Mutating an antibody against peptide methionine sulfoxide reductase

The target, peptide methionine sulfoxide reductase from Alphaproteobacteria: MNAFLDALDRLPVGYSEGLYRGTRWAVTLSASSDERRRWLWGEELGGAGRVSFNLYMLESGPALRPCEMPAEDVVAFVLGYEPEDAQPAEAVR

The starting antibody Fv (heavy chain HC and light chain LC, each numbered sequentially): VH: EVQLVESGGGLVQPGGSLRLSCAASGFTFSRYYMNWVRQAPGKGLEWVSYISGLGLFIYYADSVKGRFTISRDNAKNSLYLQMNSLRAEDTAVYYCARDDLAGAVYKGLDHWGQGTLVTVSS VL: DIQLTQSPSSLSASVGDRVTITCQASQDDEGVLNWYQQKPGKAPKLLIYDASNLYTGVPSRFSGSGSGTDFTFTISSLQPEDIATYYCQQSEPFRIYTFGGGTKVEIK

Here is the predicted structure of the unmutated complex.
Amino acid sequence: MNAFLDALDRLPVGYSEGLYRGTRWAVTLSASSDERRRWLWGEELGGAGRVSFNLYMLESGPALRPCEMPAEDVVAFVLGYEPEDAQPAEAVR
Amino acid sequence: EVQLVESGGGLVQPGGSLRLSCAASGFTFSRYYMNWVRQAPGKGLEWVSYISGLGLFIYYADSVKGRFTISRDNAKNSLYLQMNSLRAEDTAVYYCARDDLAGAVYKGLDHWGQGTLVTVSS
Amino acid sequence: DIQLTQSPSSLSASVGDRVTITCQASQDDEGVLNWYQQKPGKAPKLLIYDASNLYTGVPSRFSGSGSGTDFTFTISSLQPEDIATYYCQQSEPFRIYTFGGGTKVEIK
């Protein structure tokens, strides 16, 4: 859990593109206004790989909620994803 | 500016099909989840479906599962809703809406189109 | 599935009145609760996100509060242009979304 949270804290907030296991991914890390609820979703560019989870910082401690996938896959993704280009979501004019 | 324009509504018999379109402009379409939300005449808002930026995550309301298919074509900046096996209770204005999950702070459905009317009547 | 119950379903108030609308979730699912305004014949607009934060360009007379299952939306001084139906909406990203039944606000 600590290594996962440390790796997650180093990821770009908002939209980024990067590498995971040799393929390119589009990843977004978003949060609630108080940053106690975080959501990550990732989609493999040109492939079918996907990852998503909710993370809630509860009084009882961190609660990781994978979206229809094993928790170990979510952890592996966050530990292994290497962002190449951090591009926060924009308000378009 | 962000613009969303729905089209494809009309009159259809029960059991029929329609395909709705939403043309998007003014933002990087592939970065955003997109939603369909409907409103029956004189009634409240009902969420129908959403689709992720590259289309790998898709979710439906129970009321439309198995009958409706959401899709997108990012090269055309377009969102679609294929509606099959239509019922009288599907009569509604259908809105497309942008989901601001791409932001650092999530803000919900921040931009909406003006809607397209679907009438299902014998 | 979350159900959202708004109260009241409709109300009438005078210009300048304080208006309060409540939204109650059937359970706390840790989602984001938002408030939308829909004027007659128009598409909805986002007013408040994550219970209490004003969306860009929204007048400061609008506010929201609450957490868990109990949420409140307030117009501190009702204006004629605030005639609309107001909806709460629960978003839990990567799950289903749910709207409340709406509250129609009219001027006496």

All structures and outcomes here are computed predictions, and none has been checked by experiment.

1. Consider HC F57D+A102L with LC D50N+F94L. Does this candidate raise, lower or preserve binding? Prediction: It lowers it sharply. No reliable bound structure emerges, so only the old contacts offer clues. HC Phe57 lies against target Glu43, where aspartate could be repelled, and LC Asp50 forms a salt bridge with target Arg37 that asparagine cannot. LC Phe94 rests on target Trp39 and Trp41, while HC Ala102 makes little contact. The starting design remains the reference, the best so far.

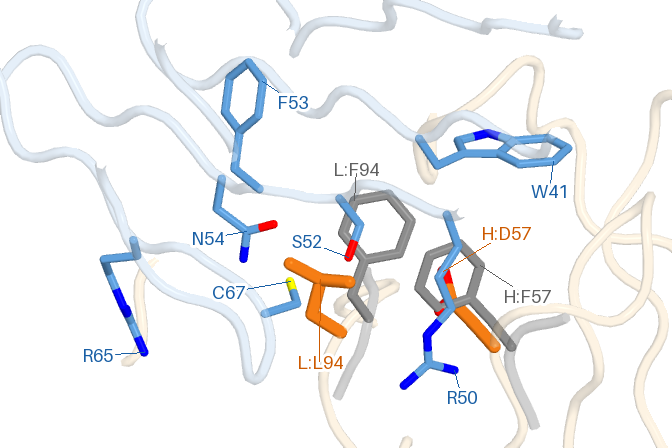
LC F94L and HC F57D laid onto the earlier pose near target Trp41, Arg50 and Ser52, with old side chains gray, new ones orange and target residues blue. These views use one predicted model apiece and draw its polar contacts as dashes; the discussion ignores those that don't recur across predictions.

2. Could HC S52F+L101Q with LC E30A+F94L weaken the interaction? Prediction: Yes, severely. Again the complex cannot be modelled with confidence. The mutations remove the HC Ser52 hydroxyl that bonds to target Glu43 and the LC Glu30 charge that pairs with target Arg65, and make the lightly engaged HC Leu101 polar. LC F94L recurs, but neither candidate isolates it. The reference stands.

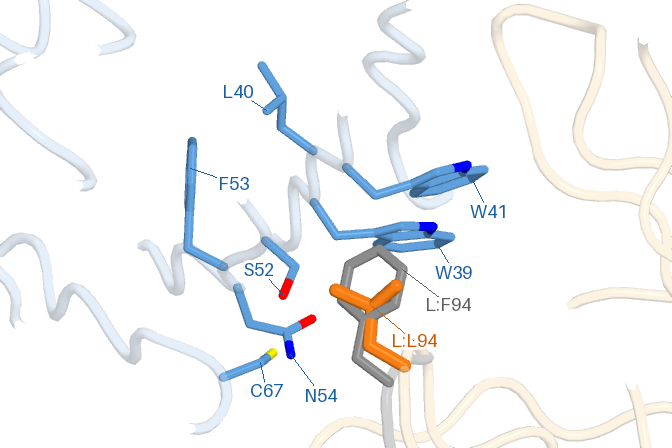
LC F94L near target Trp39, Trp41 and Phe53.

3. Does the HC Y33F candidate bind the target more tightly than the reference? Prediction: Yes, it binds more tightly. Either ring at this CDR-H1 position packs against target Trp41, so the contacts do not explain the gain. The tyrosine hydroxyl has no hydrogen bond to the target, and removing it may better suit a nonpolar patch. This candidate becomes the reference.

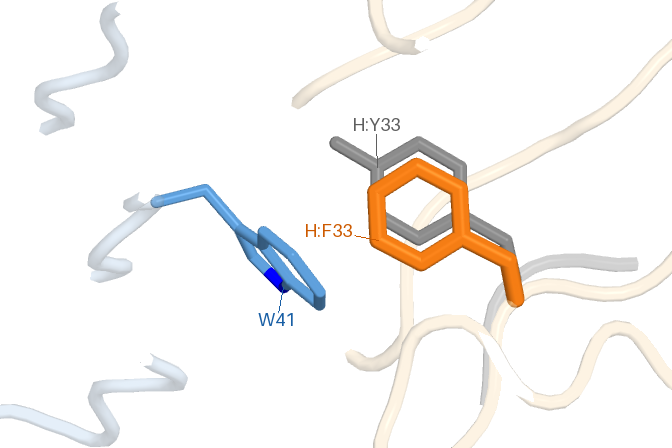
HC Y33F beside target Trp41.

4. How is binding affected by HC G53E+V105Y+Y106Q with LC N53V? Prediction: Negatively. HC Glu53 gains hydrogen bonds to target Thr28 and Trp41 but brings a negative charge close to target Glu43. HC Tyr105 adds contact with target Ser32, and HC Gln106 keeps the tyrosine's contacts. LC Val53 gives up a hydrogen bond to target Ser33, and HC Gly103 loses its backbone bond to target Ser30. Repulsion and lost bonds may outweigh the additions, and nothing is kept.

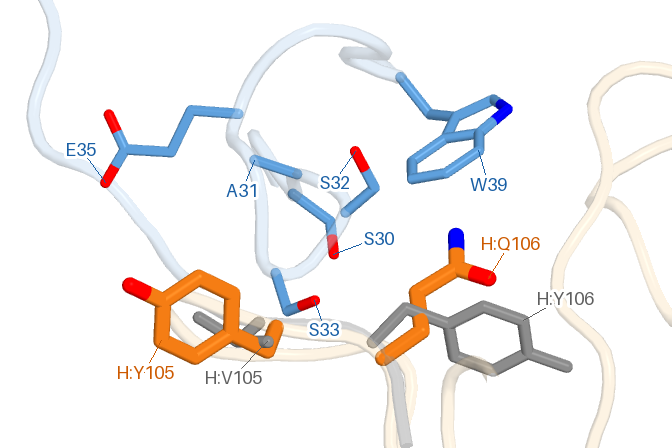
HC V105Y+Y106Q near target Ala31, Ser32, Ser33 and Trp39.

5. Consider HC F57Y. Does binding rise, fall or hold? Prediction: It falls. In CDR-H2, the ring still lies against target Trp41, Glu43, Arg50 and Ser52, and its new hydroxyl bonds to target Ser52 and the Val51 backbone. The contacts alone would suggest a gain. Possibly those bonds fail to repay the cost of stripping water from the hydroxyl. HC Phe57 stays.

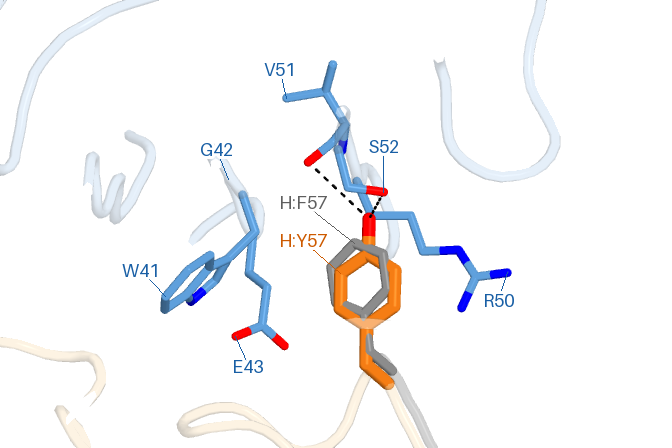
HC F57Y among target Trp41, Glu43, Arg50, Val51 and Ser52.

6. Could HC Y106H weaken the interaction? Prediction: Yes, it likely does. Histidine at this CDR-H3 position touches target Ser30, Trp39 and Trp41, but the backbone-to-backbone hydrogen bond with target Ala31 disappears. LC Phe94 also leaves target Trp39, while LC Glu92 gains a bond to target Asn54. Tyrosine may seat the loop better, and the reference retains it.

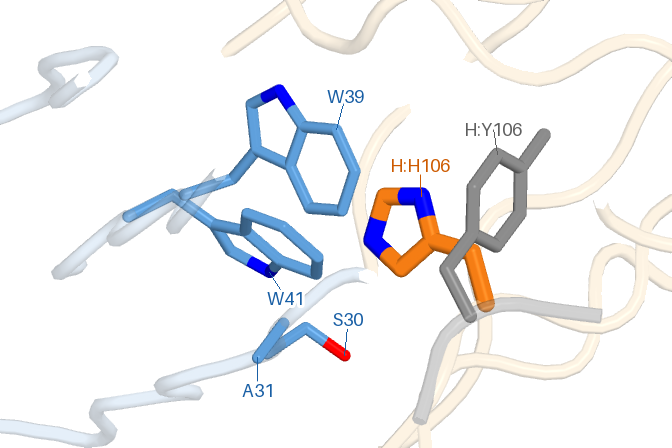
HC Y106H near target Ser30, Ala31, Trp39 and Trp41.

7. Does the candidate with HC S52N+L56P+V105K and LC E30D bind more tightly than the reference? Prediction: No, binding is much weaker. HC Asn52 still bonds to target Glu43, HC Lys105 gains a salt bridge to target Glu35, and LC Asp30 bonds to target Tyr56. However, HC Pro56 lacks leucine's backbone bonds to target Glu43 and Arg50, and HC Leu54 and Gly55 lose theirs to Glu43. Proline has no backbone NH and restricts the loop, making it a plausible but unproven cause. The candidate is dropped.

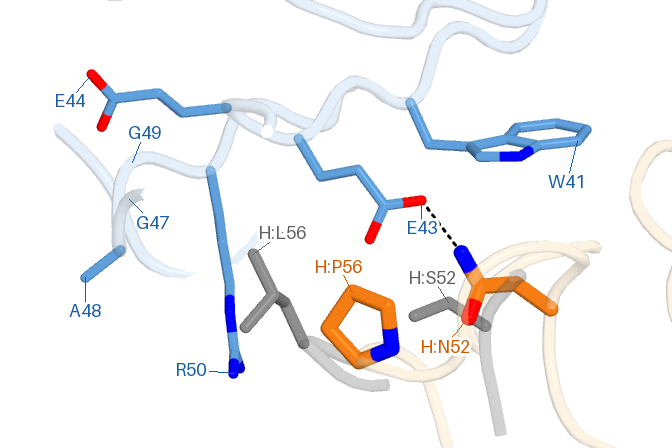
HC L56P+S52N near target Glu43, Ala48 and Arg50.

8. How does LC P93R affect binding? Prediction: Positively. In CDR-L3, proline rests on target Trp39, whereas arginine only grazes target Asn54 and Tyr56. Neighbouring LC Phe94 also loses contact with target Ser52 and Cys67. These contacts do not account for the improvement, although removing proline may let the loop relax. The mutation joins HC Y33F in the reference.

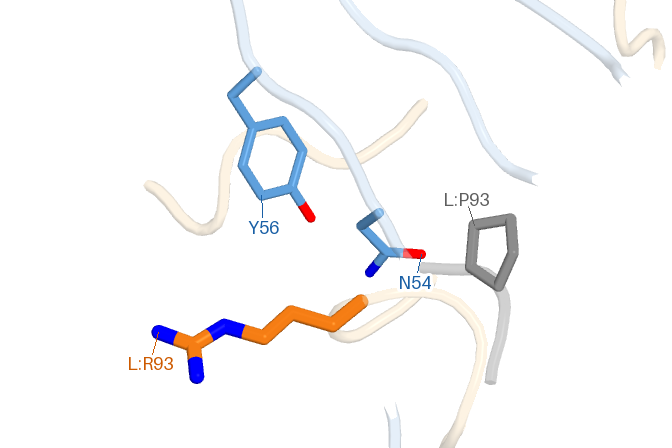
LC P93R near target Asn54 and Tyr56, with the old binder laid onto the new pose.

9. Consider HC G55A. Does it raise, lower or preserve binding? Prediction: It preserves it. This CDR-H2 residue bonds to target Glu43 through its backbone, which alanine does too. The extra methyl group appears tolerated but adds no contact, and the reference keeps glycine.

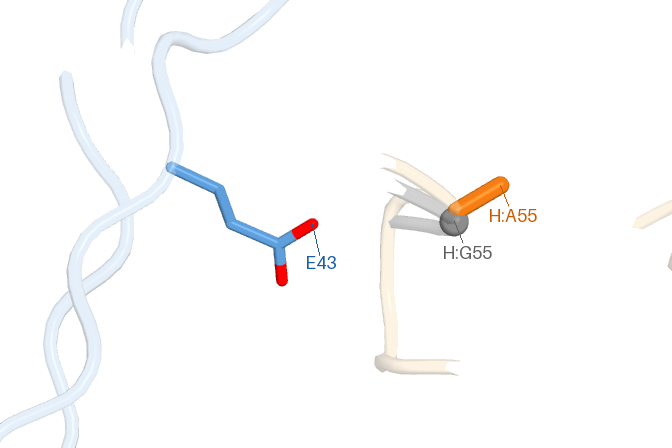
HC G55A beside target Glu43.

10. Could HC F33M+A104L with LC G31D+R93M weaken the interaction? Prediction: Yes, by a wide margin. The contacts explain little: HC Met33 still touches target Trp41, HC Leu104 keeps target Val13 and Ala31, and LC Asp31 retains the backbone bond to target Arg37. LC Met93 adds contact with target Trp39, while LC Asp50 now sits near the like-charged target Asp34. Losing the ring at HC 33 or glycine's flexibility at LC 31 might contribute. The reference is unchanged.

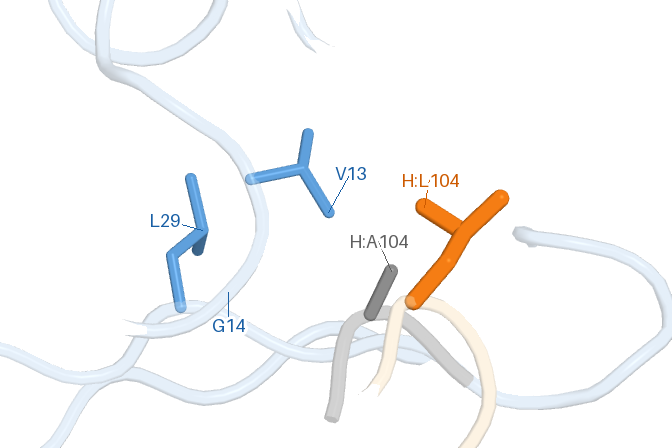
HC A104L near target Val13, Gly14 and Leu29.

11. Does the candidate with HC Y32H+L101F+A102P and LC R93S bind more tightly than the reference? Prediction: Yes, binding is tighter. In CDR-H3, glancing contacts become close ones: HC Phe101 settles against target Thr28, Ser30, Trp39 and Trp41, and HC Pro102 against target Tyr15 and Thr28. HC His32 has no lasting contact, and LC Ser93 stays peripheral. Better filling of this aromatic surface probably outweighs a lost bond from HC Tyr106 to target Ser30 and the approach of LC Asp50 to target Asp34, though no mutation can be credited alone. All four enter the reference.

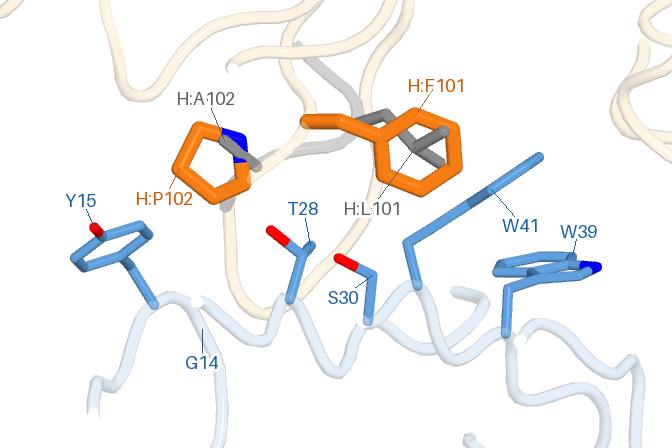
HC L101F+A102P near target Tyr15, Thr28, Ser30, Trp39 and Trp41.

12. How is binding affected by HC S52Q+L56S+F101Q+Y106F? Prediction: Very negatively. The binder shifts on the target. HC Gln52 lacks serine's bond to target Glu43, HC Ser56 loses the backbone bonds to target Glu43 and Arg50, and HC Phe106 loses the one to target Ala31. HC Gln101 no longer holds the target's tryptophans. Both heavy-chain loops appear to loosen together, and none of these mutations is kept.

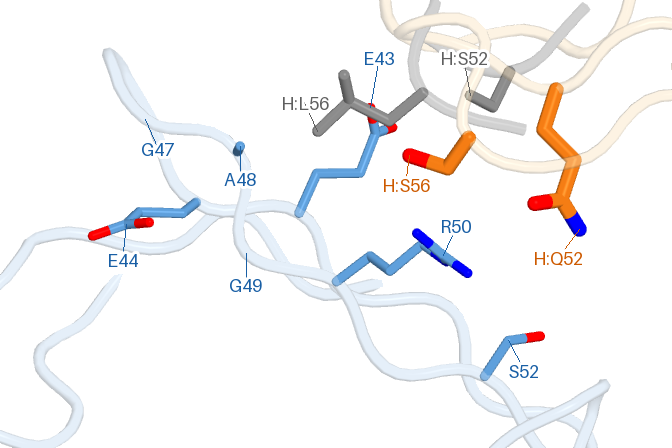
HC L56S+S52Q near target Glu43, Ala48 and Arg50.

13. Consider HC L56H+F57I with LC V32W+S93L. Does binding rise, fall or hold? Prediction: It falls steeply. HC His56 bonds to the backbone of target Gly47 and Gly49, but the backbone bonds to target Glu43 and Arg50 vanish. HC Ile57 touches only target Trp41, and HC Tyr106 loses its bond to target Ala31. LC Trp32 reaches target Arg37 and LC Leu93 meets target Trp39, yet the added light-chain bulk apparently cannot offset the heavy-chain losses. The reference stands.

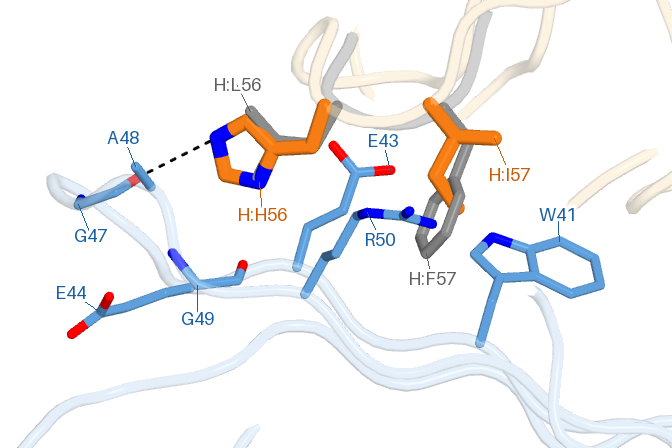
HC L56H+F57I near target Trp41, Glu43, Gly47, Gly49 and Arg50.

14. Could HC L54Q+L56Y+A104M with LC E30R weaken the interaction? Prediction: Unlikely; it should stay similar. HC Gln54 and Met104 reproduce the old contacts. HC Tyr56 keeps the backbone bonds to target Glu43 and Arg50 while spreading onto target Glu44, Gly47 and Gly49. LC Arg30 still lies against target Tyr56 and adds contacts with target Arg37 and Leu58. The intact backbone bonds may explain this tolerance, but the extra contacts bring no net gain, so the reference stays.

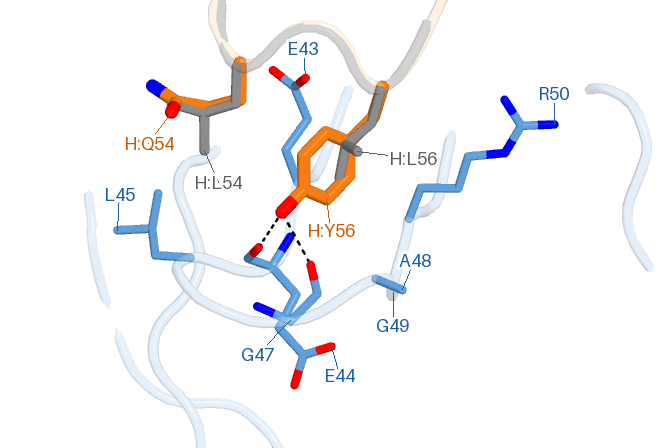
HC L56Y+L54Q near target Glu43, Glu44, Leu45, Gly47 and Arg50.

15. Does the LC E30I candidate bind more tightly than the reference? Prediction: No, binding is weaker. Glutamate in CDR-L1 lies against target Tyr56, while isoleucine leaves it and merely brushes target Arg37. HC Phe101 also loses contact with target Thr28. A branched, nonpolar side chain may fit poorly here. Negative charge seems less critical, since arginine was tolerated in candidate 14. LC Glu30 stays.

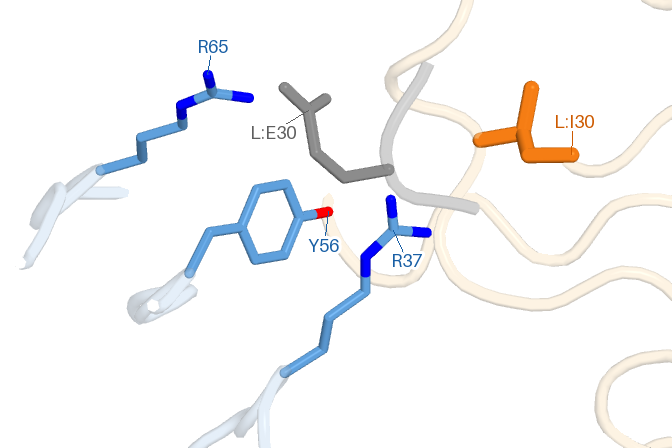
LC E30I near target Arg37, Tyr56 and Arg65.

16. How is binding affected by LC F94N? Prediction: Hardly at all. Asparagine gives up the ring's contact with target Trp39 and Trp41, while adjacent LC Arg95 gains a hydrogen bond to target Asn54. That bond may compensate, or the ring may matter little now that HC Phe101 covers the same tryptophans. The reference keeps LC Phe94.

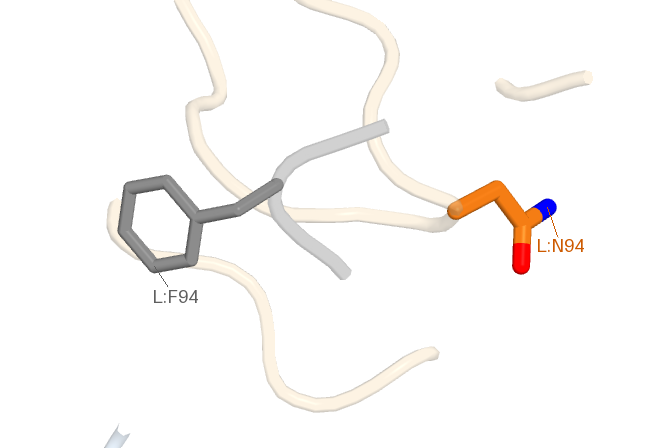
LC F94N with the old binder laid onto the new pose and no target residue near enough to draw.

17. Consider HC Y59F. Does it raise, lower or preserve binding? Prediction: It preserves it. This CDR-H2 ring trades a faint contact with target Glu68 for packing against target Trp41, and the LC Ser93 backbone bonds to target Asn54. Meanwhile HC Phe101 leaves target Trp39, and HC Pro102 leaves target Tyr15 and Thr28. Gains and losses seem to cancel, and the mutation is not kept.

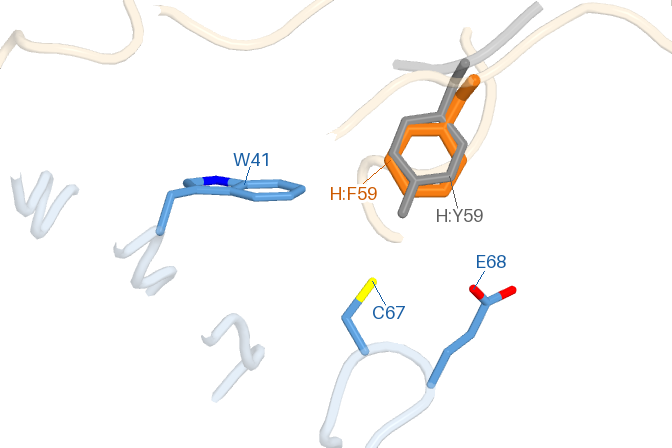
HC Y59F near target Trp41, Cys67 and Glu68.

The best design overall is candidate 11, carrying HC Y32H+Y33F+L101F+A102P and LC P93S. Its interface is modelled with confidence, and it is predicted to bind far better than the starting design.

Final sequence: VH: EVQLVESGGGLVQPGGSLRLSCAASGFTFSRHFMNWVRQAPGKGLEWVSYISGLGLFIYYADSVKGRFTISRDNAKNSLYLQMNSLRAEDTAVYYCARDDFPGAVYKGLDHWGQGTLVTVSS VL: DIQLTQSPSSLSASVGDRVTITCQASQDDEGVLNWYQQKPGKAPKLLIYDASNLYTGVPSRFSGSGSGTDFTFTISSLQPEDIATYYCQQSESFRIYTFGGGTKVEIK

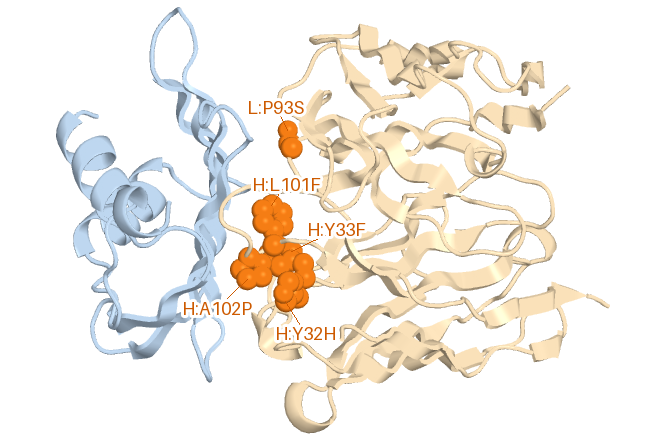
The whole final complex, with the target pale blue, the binder pale orange and side chains that differ from the start as orange spheres.

What does this target want from a binder? The predictions favor nonpolar rings over its Trp39 and Trp41 patch: phenylalanine rather than tyrosine at HC 33 and 57 and, as part of a combined change, HC Phe101 with Pro102 beside it. They also favor intact backbone hydrogen bonds, from HC 54–56 to target Glu43, HC 56 to target Arg50, and HC 104 and 106 to target Ala31. Serine at HC 52, leucine or tyrosine at HC 56, and tyrosine at HC 106 suit this arrangement.

On the light chain, the favored designs keep LC Asp50 paired with target Arg37, LC Asn53 bonded to target Ser33, and a long polar side chain at LC 30 against target Tyr56. Arginine or serine at LC 93 accompanies the predicted gains, while HC 55 and 59 and LC 94 tolerate some change. The predictions argue against histidine at HC 106 and isoleucine at LC 30 and, less certainly because they came in combinations, against proline at HC 56 and acidic side chains near target Glu43.